Tuning an antibody against ribosomal protein bL21

The target is bL21, a protein of the large subunit of the bacterial ribosome. The site is a patch of strands and neighbouring loops in roughly the first half of the sequence shown.

Target sequence: MLAVIATGGKQYLVKNGEVLKIEKLEVVAGDKVNFDKVLLMADDDGSNAKVGTPYLDGVKVEANVVRQGKNRTLRVEKFKRKVRYHKVHGQRQRFTEVKFA

The binder is an antibody Fv, numbered sequentially along each chain.

Starting design: VH: EVQLQESGPSLVKPSQTLSLTCSVTGDSITKRNWSWIRKFPGNKLEYMGYIDYKGSTFYHPSLKSRISITRDTSKNQYYLQLNSVTTEDTATYYCASYPLDVWGAGTTVTVSS VL: DIVLTQSPATLSVTPGDSVSLSCRASQSVGKIIHWYQQKSHESPRLLIKYALFQNSGIPSRFSGSGSGTDFTLSINSVETEDFGMYFCQQAFAKPSTFGGGTKLEIK

In silico complex, binder last:
């Protein structure tokens, strides 16, 4: 089954068994999460698609929390008196990794 | 069948406020998200913002200081206000329903002295 | 903002040709890309949702593919009514953005 979910201000097209990093949720590894903001549902081959306006009523997509994590972000900066490159230890974006049932 | 129609002035002077109305028929505006999109000369499209089915709004960051999107559920209408316009705001303005499958006919607004 | 680059800017074809229009994103948008057609003096028309799903009433000759940063709208056997502008849109992250468009014109 294919679905489009909205979470964390973003949208994701997901399928059963998929592992995906999404915007951080306040959950722990092993938790089950239900996404109730579902924009689209379809069969595995994309057939029988149902589209919400914006969300499909009574539809939820379940996932298991795999882990919490942080990405590395590398940024180059120029300093005022001399052209100097240094590796900025940038903000690491937090994510929740989930597996869809 | 959902239908949308824009209305408002076709000419606005610089520094004034552009005000447009989108009239919706065929469904209640409380059941969908409603957007304003504009097309500049040269075929560039800009997603200006939306009002969601609960009345909350999102605005493009470049417009946030001067845009307002509101609705009147009793009239089944939603509105665009764009303050302090310049000639760069000359465009065709469209209202549209999520998932942008129904669009109004569009209204061309010229900002000129 | 996520920038969408469409290529080519103009595509001149004869009716019956099959064509592919490209949309390239400045960062991954997963599959959250929509495609629109706009003919002269008309409003945009939604063709393809979420890279893959044909909108209701759209002819089967229109199809979409791609994921991540590279997306394609395909038109098998272009018909005379297909000439016009084509836009892609990402709705992955706010603000939603559009590509600069591809003009499909008769040779």
């Amino acid at each position: 089954m294919l679905a489009v979910i909205a979470t964390g201000g973003k949208q994701y097209l997901v399928k059963n068994g998929e592992v995906l990093k999404i915007e951080k949720l306040e959950v722990v590894a092993g938790d089950k999460v239900n996404f109730d903001k579902v924009l689209l549902m379809a069969d595995d081959d994309g057939s029988n698609a149902k589209v919400g306006t914006p969300y499909l009523d009574g539809v939820k997509v379940e996932a298991n929390v795999v882990r919490q994590g942080k990405n590395r972000t590398l940024r180059v900066e120029k300093f005022k008196r001399k052209v100097r490159y240094h590796k900025v230890h940038g903000q690491r974006q937090r994510f929740t990794e989930v597996k869809f049932a | 069948e959902v239908q949308l129609q824009e209305s408002g002035p076709s000419l606005v002077k610089p520094s004034q406020t552009l005000s447009l109305t989108c009239s919706v028929t065929g469904d209640s505006i409380t059941k969908r998200n409603w957007s304003w999109i504009r097309k500049f000369p040269g075929n560039k499209l800009e997603y200006m913002g939306y009002i969601d089915y609960k009345g909350s709004t999102f605005y493009h960051p470049s417009l946030k200081s001067r845009i307002s999107i509101t609705r009147d559920t009793s009239k089944n209408q939603y509105y665009l206000q764009l303050n302090s316009v310049t000639t760069e705001d000359t465009a065709t303005y469209y209202c549209a329903s999520y998932p942008l499958d129904v669009w109004g006919a569009g209204t061309t607004v010229t900002v000129s002295s | 903002d996520i920038v969408l680059t469409q290529s080519p800017a103009t595509l001149s074809v004869t009716p019956g040709d099959s064509v592919s229009l490209s949309c390239r994103a400045s960062q991954s948008v997963g599959k959250i890309i929509h495609w629109y057609q706009q003919k002269s003096h008309e409003s945009p028309r939604l063709l393809i949702k979420y890279a893959l799903f044909q909108n209701s009433g759209i002819p089967s000759r229109f199809s979409g593919s791609g994921s991540g940063t590279d997306f394609t709208l395909s038109i098998n056997s272009v018909e005379t009514e297909d000439f016009g502008m084509y836009f892609c849109q990402q709705a992955f992250a706010k603000p939603s953005t559009f590509g600069g468009g591809t003009k499909l014109e008769i040779k």

All structures and outcomes here are computed, not measured, with binding judged by how a prediction model rates each interface. Every variant is built from and compared with the parent sequence, the best design so far.

1. Light-chain K94, in CDR-L3, only grazes target G9. Would K94R be a step backward? Prediction: no, more like standing still. Arginine keeps both the positive charge and the marginal contact, and the parent sequence stays.

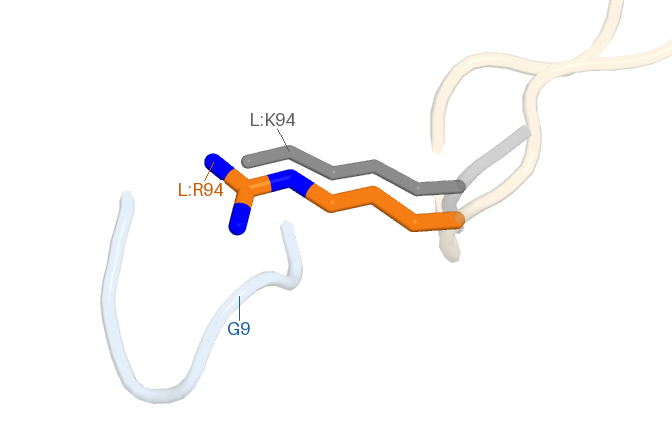
Light-chain K94R near target G9, with the old side chain gray, the new one orange and target residues blue, as in all close-ups. The close-ups each come from a single predicted structure, whose polar contacts are dashed; only those that persist from model to model count as bonds in the text.

2. Light-chain F92 rests against target K10 and Y12 and forms a backbone-to-backbone hydrogen bond with Q11, while light-chain A93 touches K10. Where does F92G with A93Q stand against the parent sequence? Prediction: far behind, with no reliable bound structure. Trading an aromatic ring for flexible glycine may loosen CDR-L3, but the two effects cannot be separated.

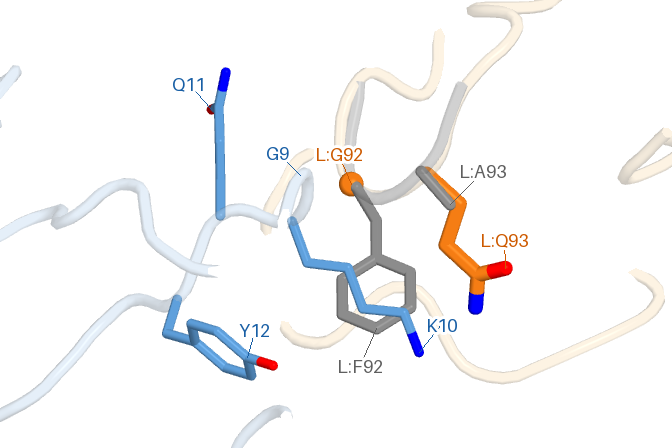
Light-chain F92G and A93Q with target G9, K10, Q11 and Y12.

3. Heavy-chain K31, in CDR-H1, brushes target T53 and P54. Is binding worse or better with K31R? Prediction: neither, essentially unchanged. Arginine makes the same faint contacts, suggesting that either basic side chain will do. Lysine stays.

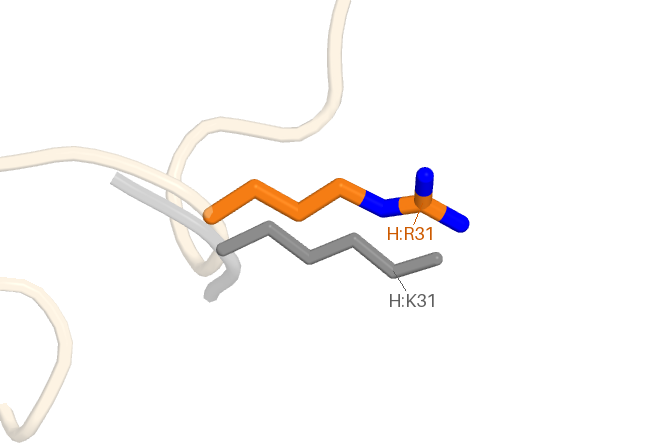
Heavy-chain K31R, with no target residue near enough to draw.

4. Light-chain L52, in CDR-L2, has no lasting contact with the target, and light-chain A93 touches target K10. Would L52F with A93E set the binder back? Prediction: no, it is a step forward. F52 reaches target L13, and E93 forms a salt bridge with K10. Both the hydrophobic contact and the charge pairing could contribute, and the pair enters the parent sequence.

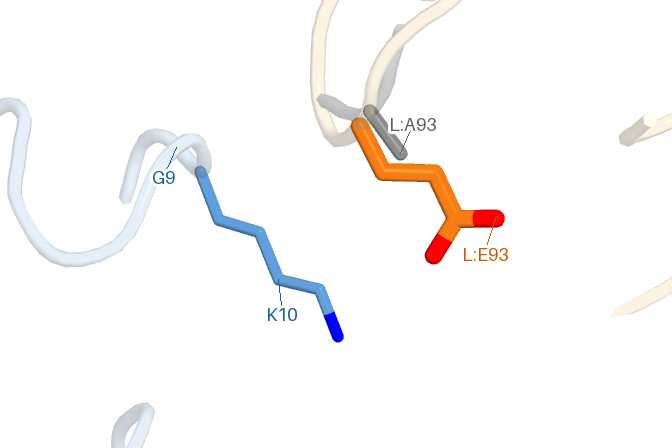
Light-chain A93E beside target G9 and K10.

5. Light-chain G30, in CDR-L1, makes no persistent target contact. Where does G30N stand? Prediction: ahead of the parent sequence. Asparagine lies against target Y12 and hydrogen-bonds to the backbone of L13, while light-chain F53 also gains contact with L13. The small amide seems well suited to the exposed backbone of this strand. N30 is carried forward.

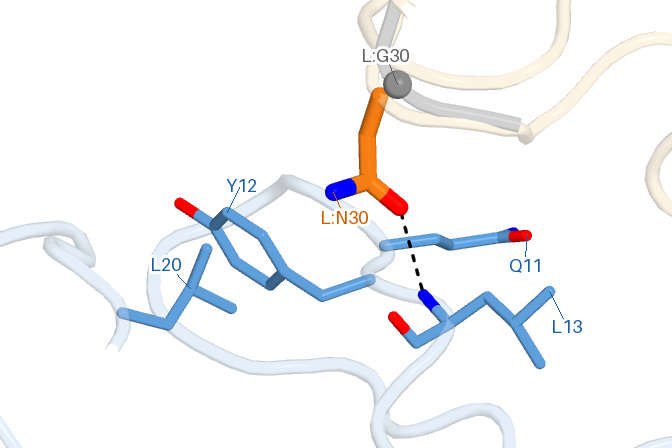
Light-chain G30N with target Q11, Y12, L13 and L20.

6. Light-chain F53 spreads across target L13, L40, A42, G46 and A49. Is binding worse or better with F53H? Prediction: worse. Histidine retains only L40, although light-chain F52 picks up target L2 and G46. A polar ring is probably a poor match for this largely nonpolar surface.

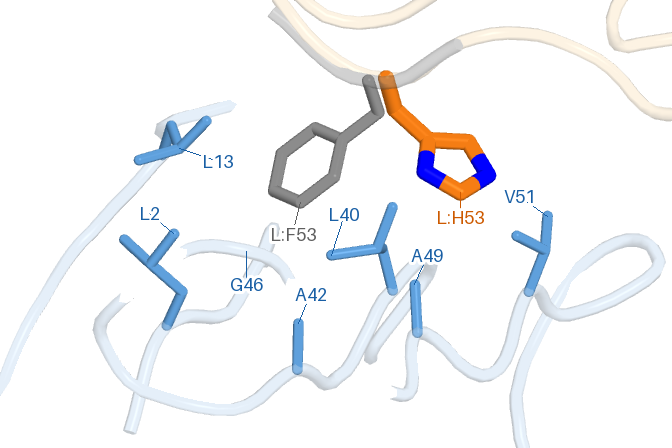
Light-chain F53H among target L2, L13, L40, A42, G46, A49 and V51.

7. Light-chain N30 touches target Y12 and hydrogen-bonds to the L13 backbone. Would N30L be a step backward? Prediction: yes, a large one, leaving no dependable pose. Leucine's side chain cannot make that bond. Glycine could not either, so placing hydrophobic bulk beside polar backbone probably carries an extra cost.

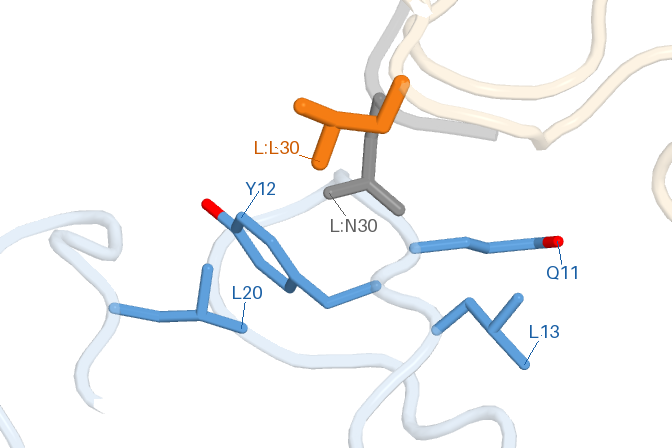
Light-chain N30L with target Q11, Y12, L13 and L20.

8. Light-chain Y50 sits against target V4 and L40, and light-chain E93 pairs with target K10. How does Y50R with E93D compare with the parent sequence? Prediction: far behind, and the model cannot place the binder with confidence. Arginine would bring charge to a hydrophobic patch, and the shorter aspartate might struggle to reach K10. Either or both could be responsible.

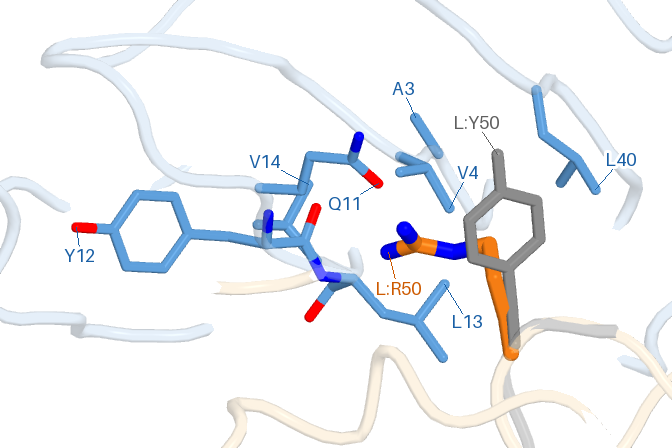
Light-chain Y50R laid onto the earlier pose, with target V4, L13, L40 and nearby residues.

9. Light-chain F53 still covers target L13, L40, A42, G46 and A49. Is binding worse or better with F53I? Prediction: better. Isoleucine contacts just L40 and G46, and light-chain F52 gains target L2. Histidine also let F52 reach L2, so the likely advantage is being both compact and nonpolar. I53 joins the parent sequence.

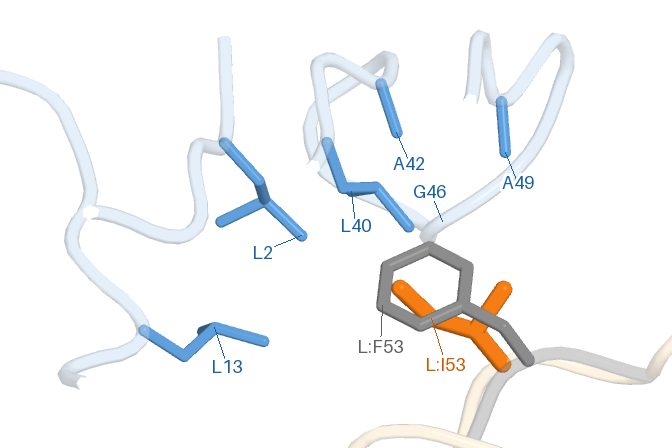
Light-chain F53I among target L2, L13, L40, A42, G46 and A49.

10. Light-chain F52 now lies against target L2 and L13. Would the reversion F52L lose ground? Prediction: yes, binding worsens. Leucine only skims those two residues, apparently lacking the ring's reach. This single change supports a contribution from F52 in its own right.

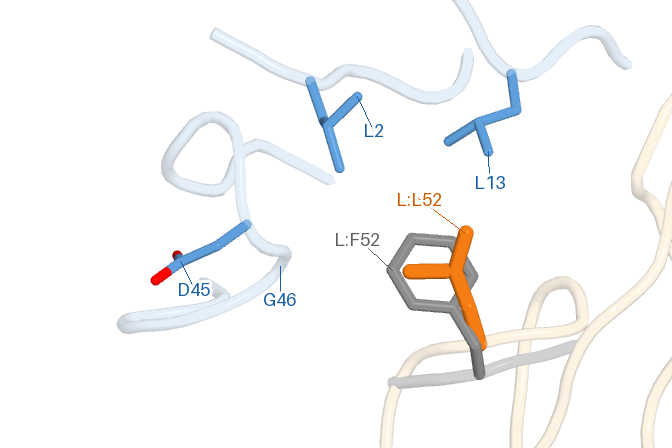
Light-chain F52L with target L2, L13, D45 and G46.

11. Light-chain Y50 nestles against target V4, L13 and L40. Where does Y50H stand? Prediction: far behind the parent sequence. Histidine holds no stable target contact, the binder shifts, and heavy-chain Y98 loses target L39. The smaller, more polar ring seems unable to fill a hydrophobic spot that helps position the whole antibody.

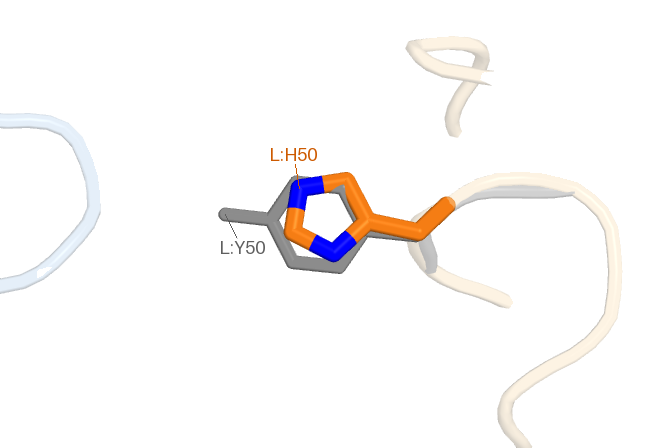
Light-chain Y50H, with the old binder laid onto the new pose and no target residue near enough to draw.

12. Light-chain F52 spans target L2 and L13. Is binding worse or better with F52P? Prediction: worse. Proline loses L2 and scarcely meets L13. As with leucine, the side chain is probably too short to cover both.

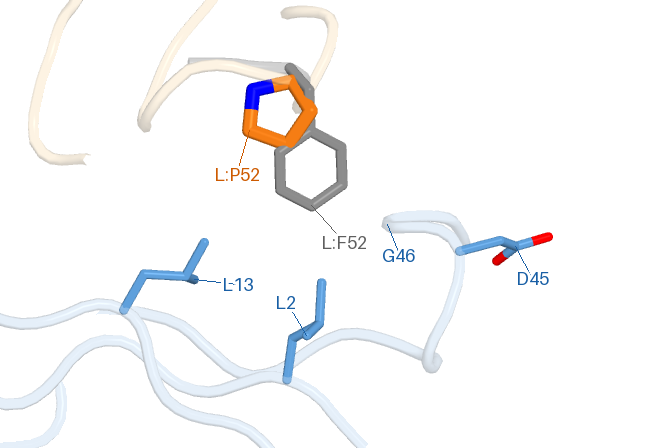
Light-chain F52P with target L2, L13, D45 and G46.

13. Heavy-chain R32 touches target T53, while light-chain F92 contacts target K10 and Y12 and bonds to the Q11 backbone. Would heavy-chain R32T with light-chain F92W be a step backward? Prediction: yes, binding worsens. T32 hydrogen-bonds to the backbone of target A49, and W92 meets V4, Q11 and Y12, still bonding to Q11 through its own backbone. However, the pose moves, and heavy-chain Y98 loses its hydrogen bond to Q11 and its contact with L39. Those losses may outweigh the gains, though neither mutation can be singled out.

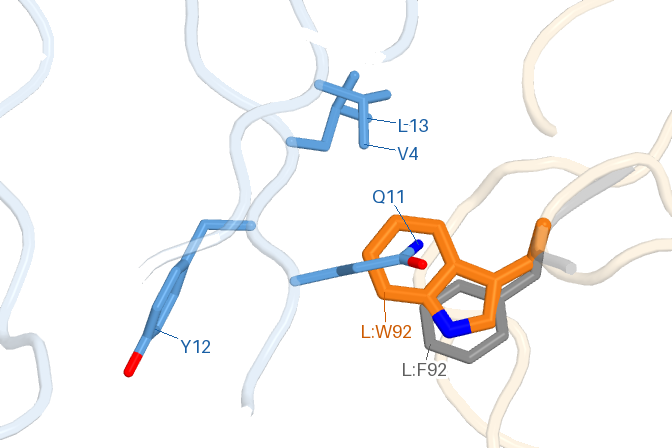
Light-chain F92W with target V4, Q11, Y12 and L13, the old binder laid onto the new pose.

14. Light-chain N30 engages target Y12 and the L13 backbone, and light-chain Y50 covers target V4, L13 and L40. Where does N30W with Y50I stand? Prediction: far behind the parent sequence, with no trustworthy pose. The variant gives up both the small amide and the tyrosine ring. Earlier single mutations suggest that both positions are sensitive, but each one's share here is unknown.

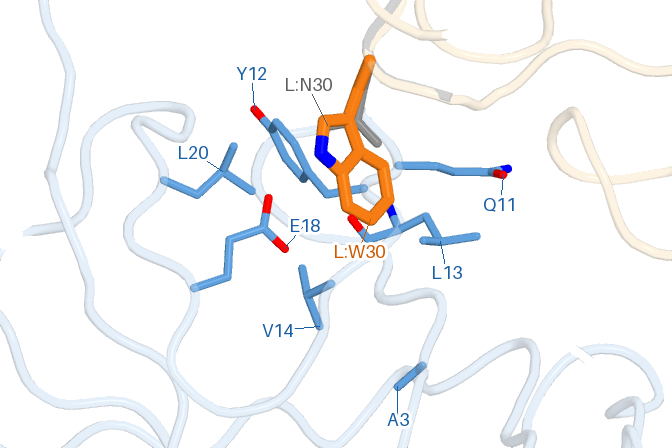
Light-chain N30W laid onto the earlier pose, with target Q11, Y12, L13, L20 and nearby residues.

15. Light-chain E93 forms a salt bridge with target K10. Is binding worse or better with E93Y? Prediction: much worse. Tyrosine still touches K10, but the salt bridge is gone, the binder moves, and light-chain F92 loses its backbone-to-backbone bond with target Q11. Uncharged alanine allowed that bond, so tyrosine's bulk probably adds to the cost of losing the charge.

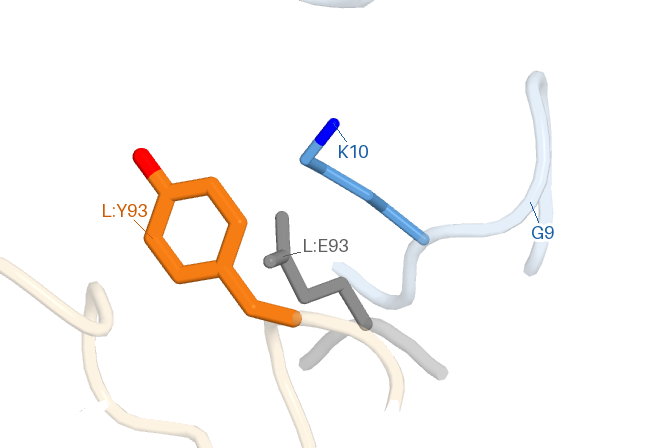
Light-chain E93Y beside target G9 and K10.

16. Light-chain A91, in CDR-L3, makes glancing contact with target Q11. Would A91S be a step backward? Prediction: no, it is about level. Serine adds a hydrogen bond to Q11, which may only repay the cost of taking these polar groups out of water. Alanine stays.

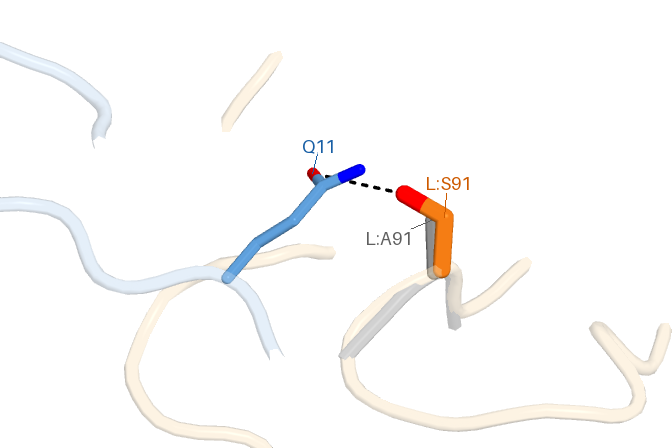
Light-chain A91S beside target Q11.

17. Light-chain A51, in CDR-L2, has no consistent target contact. Where does A51S stand? Prediction: ahead of the parent sequence. Serine makes no consistent contact either, so the contacts do not explain the gain. S51 is kept.

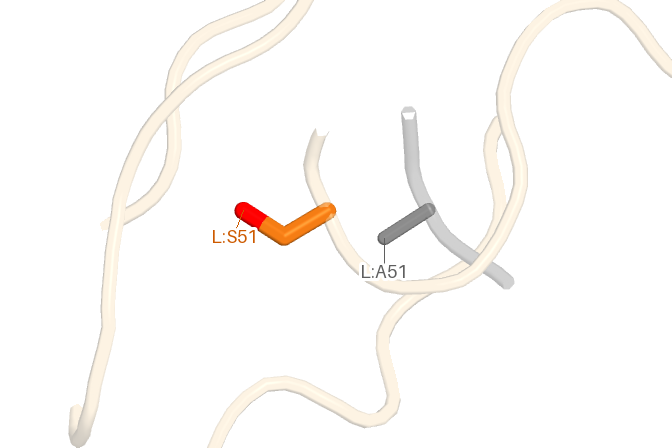
Light-chain A51S, with no target residue near enough to draw.

This last variant is the best overall and is predicted to bind far better than the starting design, with a confidently modelled interface. It carries the light-chain mutations G30N, A51S, L52F, F53I and A93E.

Final design: VH: EVQLQESGPSLVKPSQTLSLTCSVTGDSITKRNWSWIRKFPGNKLEYMGYIDYKGSTFYHPSLKSRISITRDTSKNQYYLQLNSVTTEDTATYYCASYPLDVWGAGTTVTVSS VL: DIVLTQSPATLSVTPGDSVSLSCRASQSVNKIIHWYQQKSHESPRLLIKYSFIQNSGIPSRFSGSGSGTDFTLSINSVETEDFGMYFCQQAFEKPSTFGGGTKLEIK

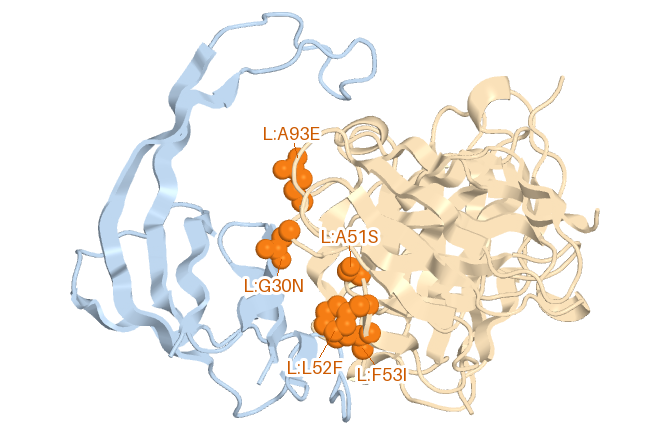
The final complex, with the target pale blue, the binder pale orange and side chains that differ from the start as orange spheres.

What does bL21 want from a binder? On the hydrophobic patch formed by target L2, V4, L13 and L40, the predictions favor light-chain tyrosine at 50, a large aromatic at 52 and a compact nonpolar side chain at 53. Serine at neighbouring 51 is favored for reasons that remain unclear.

Along the target strand from K10 to L13, they favor light-chain asparagine at 30 to bond with the L13 backbone, glutamate at 93 to pair with K10, and keeping F92 with its backbone bond to Q11. The heavy chain completes the modelled interface, with CDR-H1 and Y53 at the target's T53–P54 loop and Y98 reaching Q11, L39 and P54.

The predictions argue against histidine at light-chain 50 or 53, smaller side chains at 52, and greasy or aromatic bulk at 30 or 93. They also caution against changes that shift the pose and pull heavy-chain Y98 away from its contacts.